# A nanobody against a DUF600 family protein

Our target was a DUF600 family protein from Bacillales, possibly just one domain of it. The site in question brought together part of a helix, some strand residues and the neighbouring loops.

Target sequence: MSFENELNELYKQIAQQVNDLIPIEWSDFYFNGEVKDKEGGVFFFFTPIGSNEPVYSHDIPDIYSIDESVYDEEIHKLFELTVKLQQVFIDNDQEPWFSVTLLLNALGKLNVHFDYSNWHDSEFGPAARIEYFEYKYVSQNKEQLDLDLIERMKKFEEK

Starting nanobody: EVQLVESGGGLVQAGGSLRLFCAASGFTISKYAMAWLRQAPGKRREWVALISRLGETAYADSVKDRFTISRDNAKNTVSLQMNSLKPEDTAIYFCARVDFLEGQLWGQGTQVTVSS

Predicted structure:
Amino acid sequence: MSFENELNELYKQIAQQVNDLIPIEWSDFYFNGEVKDKEGGVFFFFTPIGSNEPVYSHDIPDIYSIDESVYDEEIHKLFELTVKLQQVFIDNDQEPWFSVTLLLNALGKLNVHFDYSNWHDSEFGPAARIEYFEYKYVSQNKEQLDLDLIERMKKFEEK
Amino acid sequence: EVQLVESGGGLVQAGGSLRLFCAASGFTISKYAMAWLRQAPGKRREWVALISRLGETAYADSVKDRFTISRDNAKNTVSLQMNSLKPEDTAIYFCARVDFLEGQLWGQGTQVTVSS
């Protein structure tokens, strides 16, 4: 299987797993996975059909009354797929990224981005990185975000 | 053979109404989200309306409260009621079957022209 075919297969598997984690009909999702030395985490946002308000993945058990231990197991499966995706890069002599972003819209259009910045060793922890992700891809109303933090993160990314 | 055939387009005065129809053959729409897209001259194809398998709907901001998408799974059809039409709504309108893994299947389109 070619490098591109292996990537496309894993993109489909990740998208299917995100879909399976969302308990209602959705119009968009915004997925992010971080991997360093086979450790890290995943999160996503999704927009319910007919809504302009994104829902954060880790709020799903509370909002929809889903058993947290069952949900966390399914989130772990999503993380395992993300690790496999990075491993395909490593197995093909490609530089491993720190994070991958999958954006899927209502029309089934998929956009994929890779981030090679050294966020792991930066001053910007997981909560800051989630807010930066919201700024870049998710939020329609940027006034609710910490704009000073975001400007510092932009400058870090530009290095 | 999997097909989507749009109809009901035409010339209409600004402020008027028009109803588009989409007939599916070769598959059952009940298992899919369905959508309407449009393409104006010299512009990219843009999303207009979406209806989920379960009947939940979403609309582009430019058509919200003027257009209504509906589905009839028994007749294997999708329709788009367009009210308060504006010259900006002039486009070829396409019906689409949406699969988030495989993308879109869409028909030949039907022309809607809104005169001022």
């Amino acid at each position: 299987m070619s490098f591109e075919n292996e990537l496309n297969e894993l993109y489909k598997q990740i998208a299917q797993q995100v879909n399976d984690l969302i308990p209602i009909e959705w119009s968009d999702f915004y997925f992010n996975g971080e991997v360093k030395d086979k450790e890290g985490g995943v999160f996503f946002f999704f927009t319910p059909i007919g809504s302009n308000e994104p829902v954060y993945s880790h709020d799903i058990p509370d909002i929809y009354s889903i058993d947290e231990s069952v949900y966390d197991e399914e989130i772990h499966k999503l993380f395992e797929l993300t690790v496999k995706l990075q491993q395909v890069f490593i197995d093909n002599d490609q530089e491993p990224w720190f994070s991958v972003t999958l954006l899927l819209n209502a029309l089934g259009k998929l956009n994929v981005h890779f981030d090679y910045s050294n966020w792991h060793d930066s001053e910007f922890g997981p909560a800051a990185r989630i807010e930066y992700f919201e700024y870049k891809y998710v939020s329609q109303n940027k006034e609710q975000l910490d704009l000073d933090l975001i400007e510092r993160m932009k400058k870090f990314e530009e290095k | 053979e999997v097909q989507l055939v749009e109809s009901g387009g035409g010339l209409v005065q600004a402020g008027g109404s028009l109803r588009l129809f989409c007939a599916a053959s070769g598959f059952t729409i009940s298992k899919y989200a369905m959508a309407w897209l449009r393409q104006a001259p010299g512009k990219r194809r843009e999303w207009v309306a979406l209806i989920s398998r379960l009947g939940e709907t979403a609309y582009a901001d430019s058509v919200k409260d003027r257009f209504t998408i509906s589905r009839d799974n028994a007749k294997n059809t999708v329709s788009l009621q367009m009210n308060s039409l504006k010259p900006e709504d002039t486009a070829i309108y396409f019906c689409a079957r949406v699969d988030f893994l495989e993308g879109q299947l869409w028909g030949q389109g039907t022309q809607v022209t809104v005169s001022s």

Both chains were numbered sequentially, with no antibody numbering scheme. Nothing was measured at the bench: every structure and outcome here was computed. Each mutant was built on the best design so far, which we'll call the baseline, and compared with it.

## CDR3 and CDR2

We began with V98A in CDR3. The starting nanobody had no reliable placement on the target, so V98 had no contacts to report. Predicted binding was stronger, and this mutant became the baseline. The nanobody now had a defined position, with A98 against target L107. Perhaps the branched valine had taken up too much room.

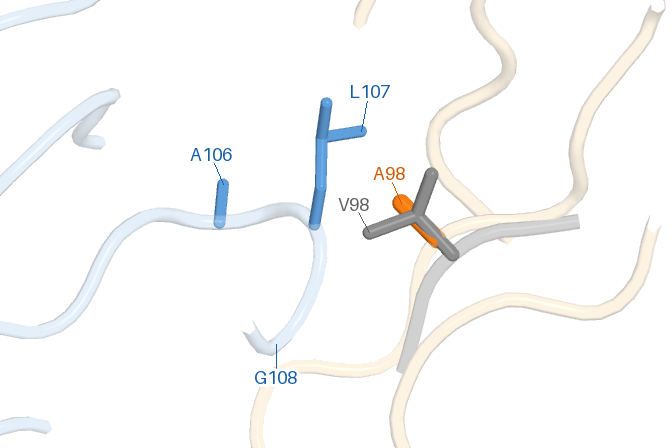
V98A near target A106, L107 and G108, with the old side chain gray, the new one orange and target residues blue. The close-ups each come from a single predicted structure, whose polar contacts are dashed; a bond that most other predictions lack is treated as absent in the text.

Next came L50V in CDR2, where the leucine rested on target I49. Computed binding went down sharply, and we kept the leucine. The mutant could not be placed with any certainty. Valine is also hydrophobic, but it is shorter and may not have reached its partner.

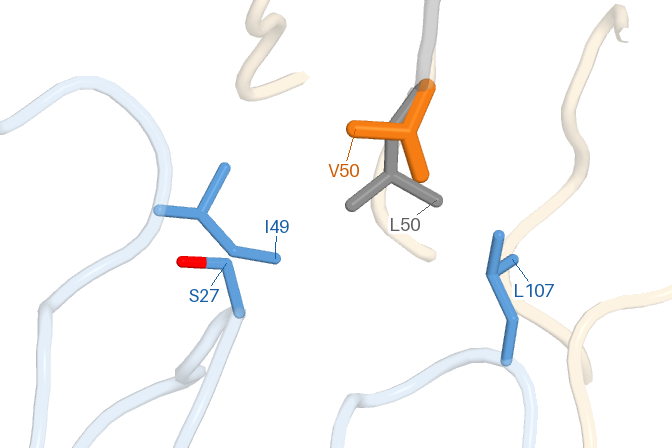
L50V overlaid on the baseline's pose, with target S27, I49 and L107.

S52Y and G103D were made together. Binder S52 lay against target E25 and hydrogen-bonded to it, while G103 in CDR3 only grazed target L107 and G108. The pair was predicted to be very damaging and was dropped. No dependable complex emerged. Both substitutions added bulk near the target, and either could have been responsible.

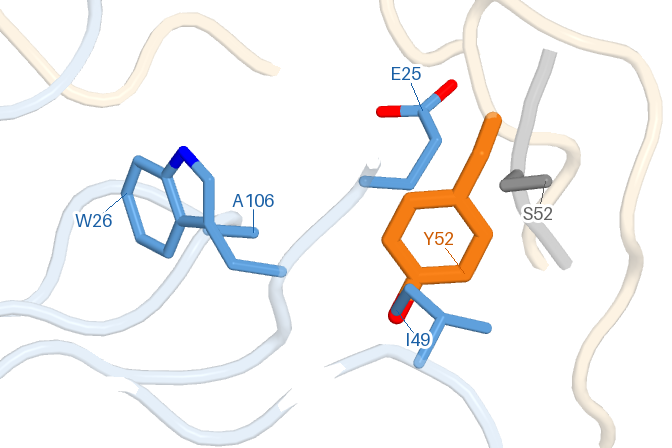
S52Y with target E25, W26, I49 and A106.

## Around the tip of CDR3

L101Q replaced a leucine that leaned on K12 in the target's helix. This mutant was predicted to bind better and became the baseline. Q101 hydrogen-bonded to the backbone of target K12 and to target Q16, so an amide probably suited this polar surface better than a hydrocarbon did.

Other contacts shifted too. Binder L37, L50 and S52 picked up target L107, S27 and I49, respectively. Meanwhile S52 lost its hydrogen bond to target E25, binder L54 eased away from that glutamate, and A98 drew back from target L107.

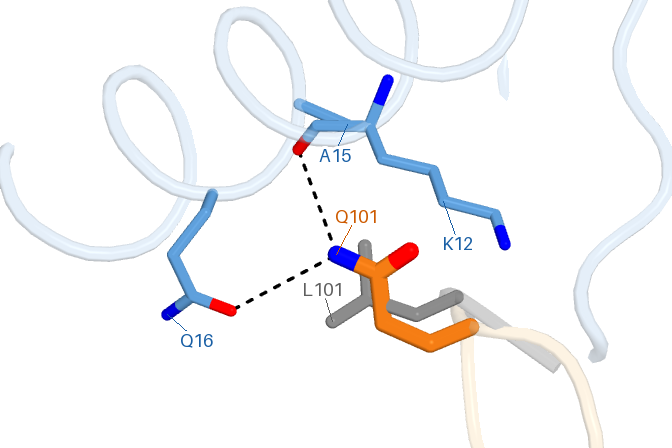
L101Q with target K12, A15 and Q16.

Then came F100I. The phenylalanine nestled among target A15, Q16, N19, W26, L104 and A106, and its backbone hydrogen-bonded to that of A106. Predicted binding was much weaker, so F100 stayed. The mutant had no convincing position on the target. Presumably a smaller, branched side chain could not fill the pocket as a flat ring did.

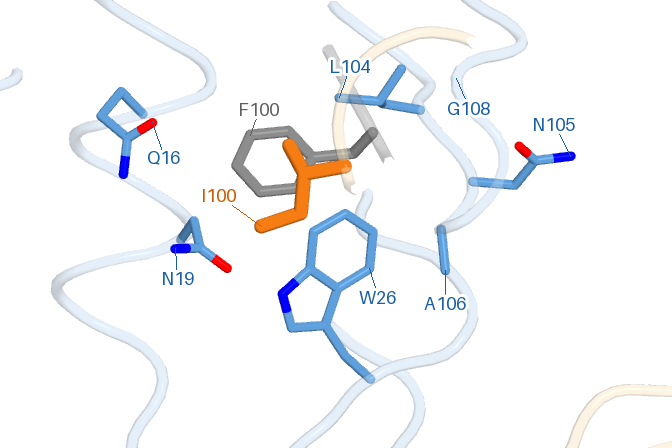
F100I overlaid on the baseline's pose, with target Q16, N19, W26, L104 and A106.

The next mutant combined L54S with F100W. Binder L54 in CDR2 just brushed target E25, and F100 occupied the pocket we have just seen. The pair was predicted to be tolerated, with no real gain, and the baseline stood. W100 kept the phenylalanine's partners and backbone bond, and S54 remained marginal, although Q101 lost its bond to the backbone of target K12. The pocket apparently had room for a larger aromatic.

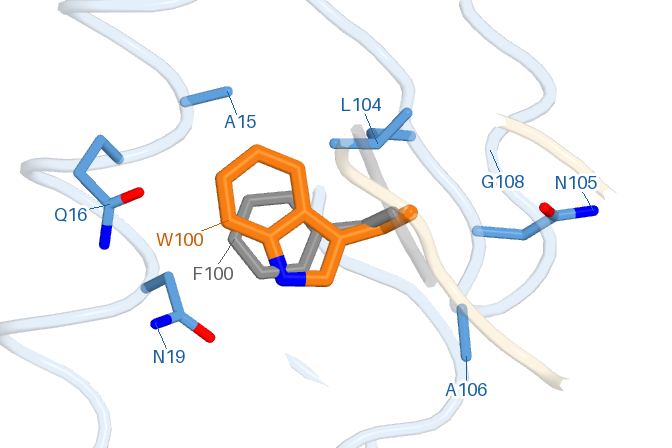
F100W with target A15, Q16, N19, L104 and A106.

F100Y added a hydroxyl to the ring that sat between the target's helix and its W26 and L104. Computed binding fell steeply, and the substitution was discarded. No trustworthy complex remained. Since tryptophan had fitted, size alone was an unlikely explanation. The hydroxyl may have pointed into the pocket wall, or been buried without a partner.

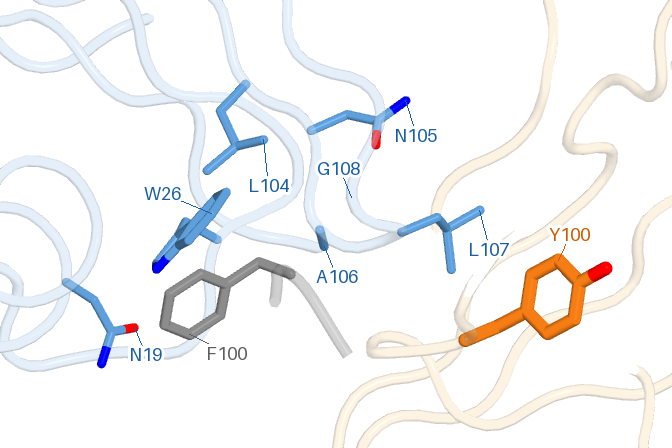
F100Y overlaid on the baseline's pose, with target N19, W26, L104 and A106.

T57I and D99G changed residues that bonded backbone to backbone with the target, T57 in CDR2 with target G50 and D99 in CDR3 with target A106. This mutant was predicted to bind far worse and was set aside. Its placement was uncertain. Glycine might have loosened CDR3, or isoleucine might have disturbed CDR2, but we could not separate the effects.

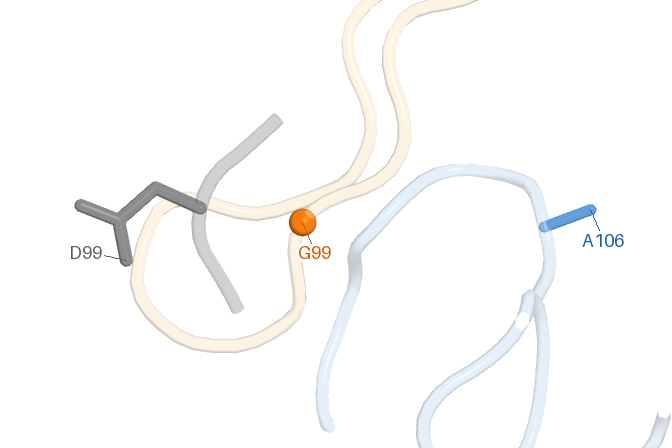
D99G with target A106.

With F100Q, an amide replaced the ring lying against target W26 and L104. The substitution was predicted to be severely damaging, and again F100 stayed. The mutant found no reliable seat. A flexible, polar side chain was probably a poor substitute for a broad nonpolar face.

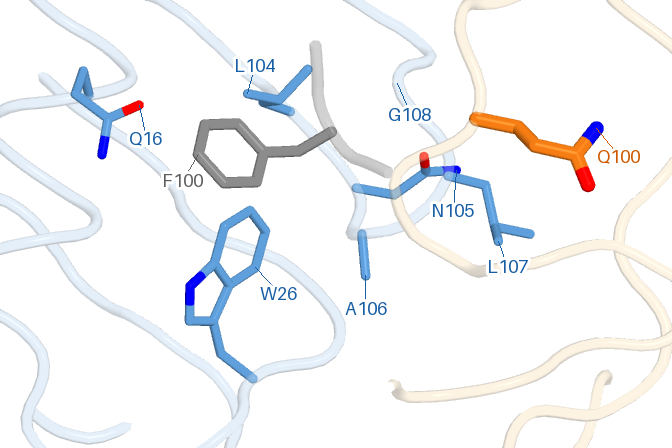
F100Q overlaid on the baseline's pose, with target Q16, W26, L104 and A106.

D99N removed the charge, but hardly changed the shape, of the residue whose backbone paired with target A106. Predicted binding was far weaker, and we retained the aspartate. No credible complex was obtained. The contacts did not explain this, because asparagine can make the same backbone bond. One possibility was that the carboxylate helped hold CDR3 in shape.

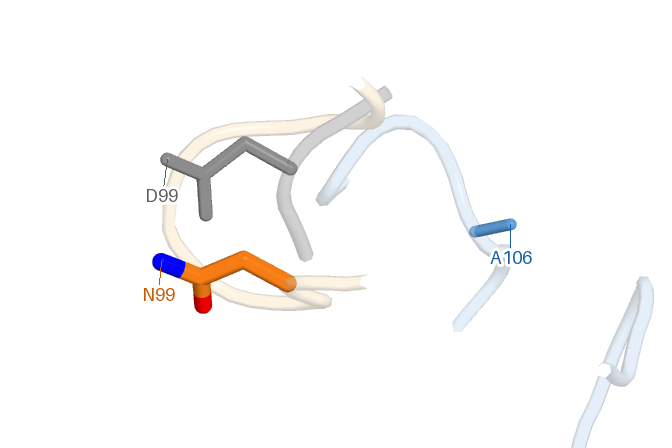
D99N with target A106.

## The surfaces facing target E25, I49 and L107

S52G and Q104P came as a pair. Binder S52 sat against target E25 and I49, and binder Q104 against target L107. Computed binding went up substantially, making this the new baseline. G52 only skimmed its neighbours, while P104 kept the contact with target L107. Glycine may have relieved crowding, and proline may have stiffened CDR3, but neither was tried alone, so the credit belonged to the pair.

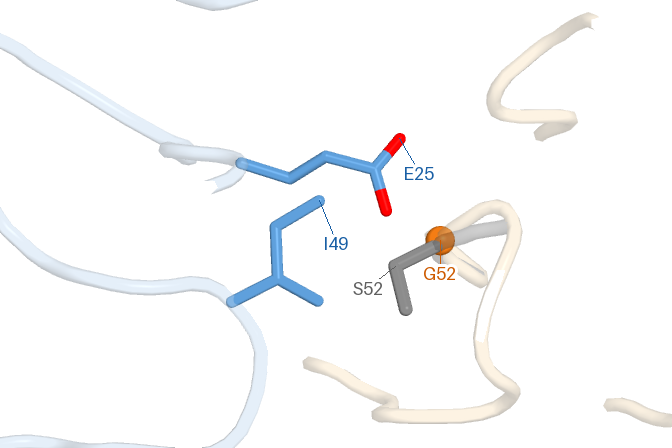
S52G with target E25 and I49.

In CDR1, A33I enlarged a residue that scarcely reached target E25. Predicted binding was essentially unchanged, and A33 stayed. I33 packed against target E25 and I49, and binder L50 and A98 gained contact with target L107. However, L50 lost target I49, and binder R44 came close to the like-charged target K109. The gains and losses may simply have cancelled.

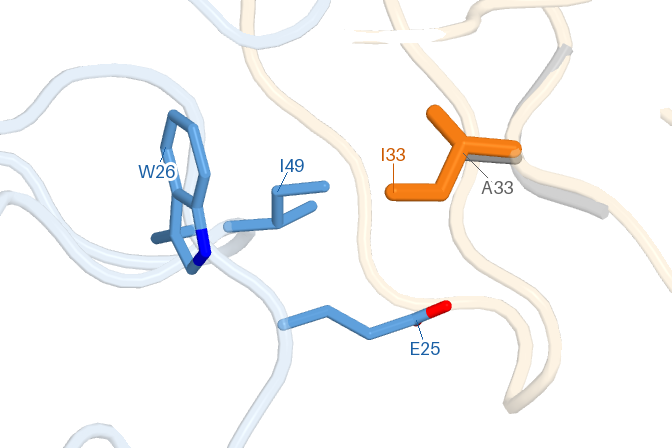
A33I with target E25, W26 and I49.

G52Q put a long side chain where glycine had lightly touched target E25 and I49. This mutant was predicted to bind much worse and was not kept. It could not be positioned reliably. Serine had fitted here, whereas glutamine and the earlier tyrosine mutant had not, which suggested a tight space.

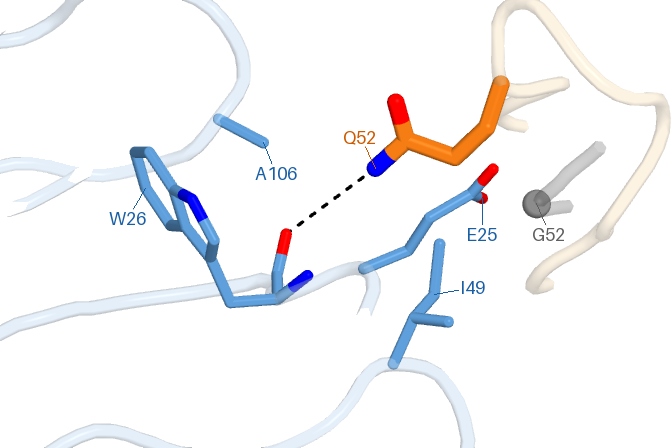
G52Q with target E25, W26, I49 and A106.

A98M lengthened the alanine, which by then only grazed target A106 and L107. Computed binding dropped a long way, so the alanine remained. M98 did reach target L107, and binder E56 met target E25. But binder W47 lost target L107, L50 lost target S27, and R53 lost its backbone hydrogen bond to target E25. The methionine probably made its own contact at the expense of the surrounding fit.

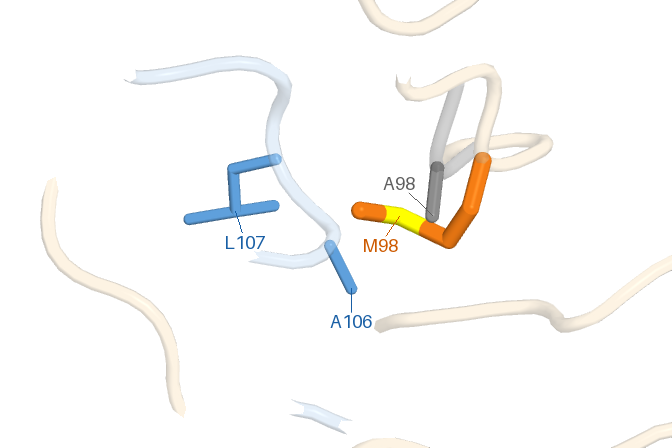
A98M with target A106 and L107.

A33N and A98F replaced two lightly engaged alanines, the first near target E25 and the second near target A106 and L107. Together they were predicted to be highly damaging, and neither was carried forward. No well-defined complex resulted. Crowding at binder position 98 would have matched the valine and methionine results, though the asparagine could also have contributed.

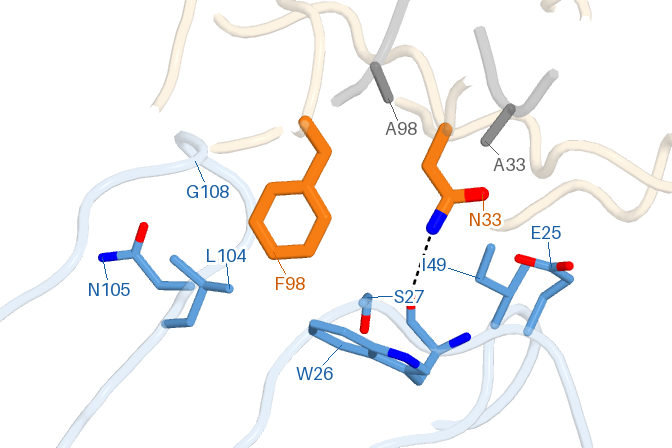
A98F and A33N with target E25, W26, I49, L104 and G108.

L50F was paired with A98S. Binder L50 lay across target S27 and I49, and A98 sat at the fringe of target A106 and L107. Predicted binding was much weaker, and the baseline held. S98 hydrogen-bonded to the backbone of target A106, but F50 kept only target I49. Binder W47 and R53 lost their packing on target L107 and E25, respectively, and binder E56 approached the similarly negative E25. Either substitution might have shifted the interface, and the new hydrogen bond did not compensate.

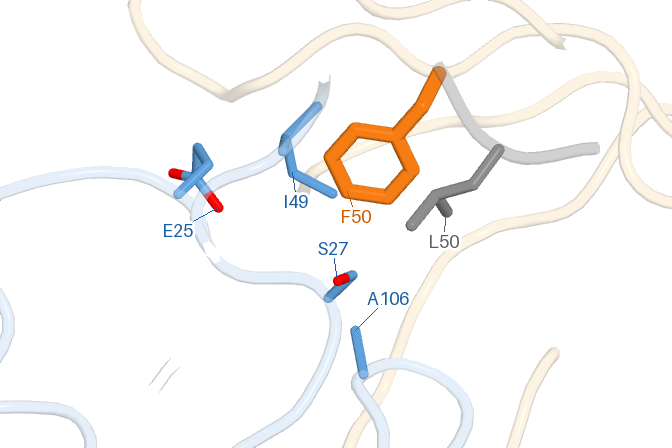
L50F with target E25, S27, I49 and A106.

## The edges of CDR2

A58S added a hydroxyl to a residue in faint contact with target I49. It was predicted to be tolerated without being advantageous, so we kept A58. The serine hydrogen-bonded to the backbone of target G50, a bond that may have been worth little more than the ones to water it replaced.

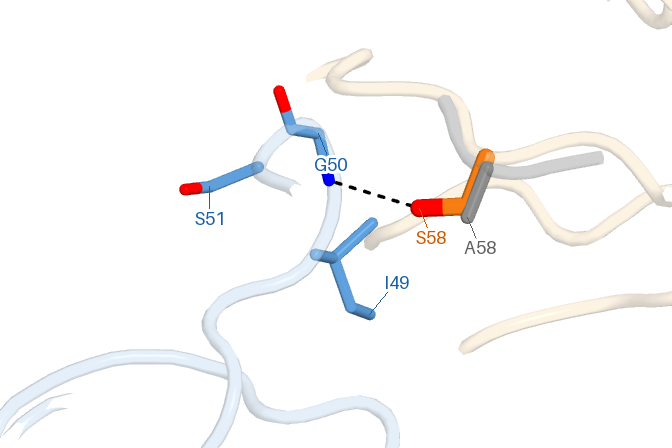
A58S with target I49, G50 and S51.

L54F placed a ring where leucine had hardly met target E25. Computed binding stayed about level, and the baseline was unchanged. F54 was just as peripheral. Along with the earlier serine, this suggested a position that faced mostly solvent.

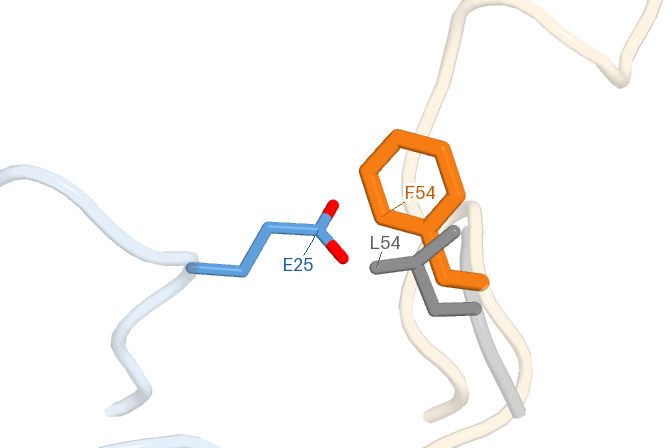
L54F with target E25.

## The whole interface

The best design carried V98A, L101Q, S52G and Q104P. It was predicted to bind far better than the starting nanobody, with a confidently modelled interface.

Final sequence: EVQLVESGGGLVQAGGSLRLFCAASGFTISKYAMAWLRQAPGKRREWVALIGRLGETAYADSVKDRFTISRDNAKNTVSLQMNSLKPEDTAIYFCARADFQEGPLWGQGTQVTVSS

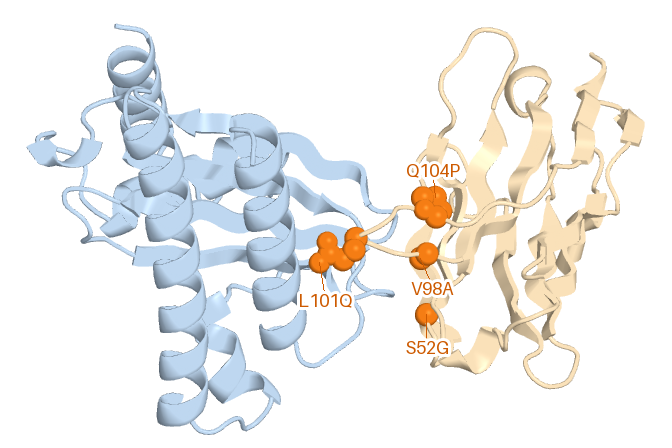
The final complex, with the target pale blue, the binder pale orange and side chains that differ from the start as orange spheres.

So what did this target want? The predictions favored phenylalanine at binder position 100, in the pocket by target W26 and L104, with tryptophan tolerated in the one mutant that carried it. Beside it, they favored D99, whose backbone joined that of F100 in bonding to target A106. At the target's helix they preferred polar Q101, reaching K12 and Q16, and binder E102 formed a salt bridge with that same lysine.

Target L107 was covered by the largely hydrophobic side chains of binder A35, L37, W47 and P104. In CDR2, leucine was favored at position 50, against target S27 and I49. Binder R53 made a salt bridge with target E25, E56 rested on target I49, and T57 paired with the backbone of target G50. Several of these residues were never varied, so their roles rested on the modelled contacts alone.

The predictions also favored keeping binder positions 52 and 98 small, with glycine (alongside P104) and alanine as the best choices seen. They argued against bulk at either position, against isoleucine, tyrosine or glutamine at 100, against valine at 50 and against asparagine at 99. Binder positions 33, 54 and 58 allowed some change, but the substitutions tried there brought no predicted gain, even when they added contacts.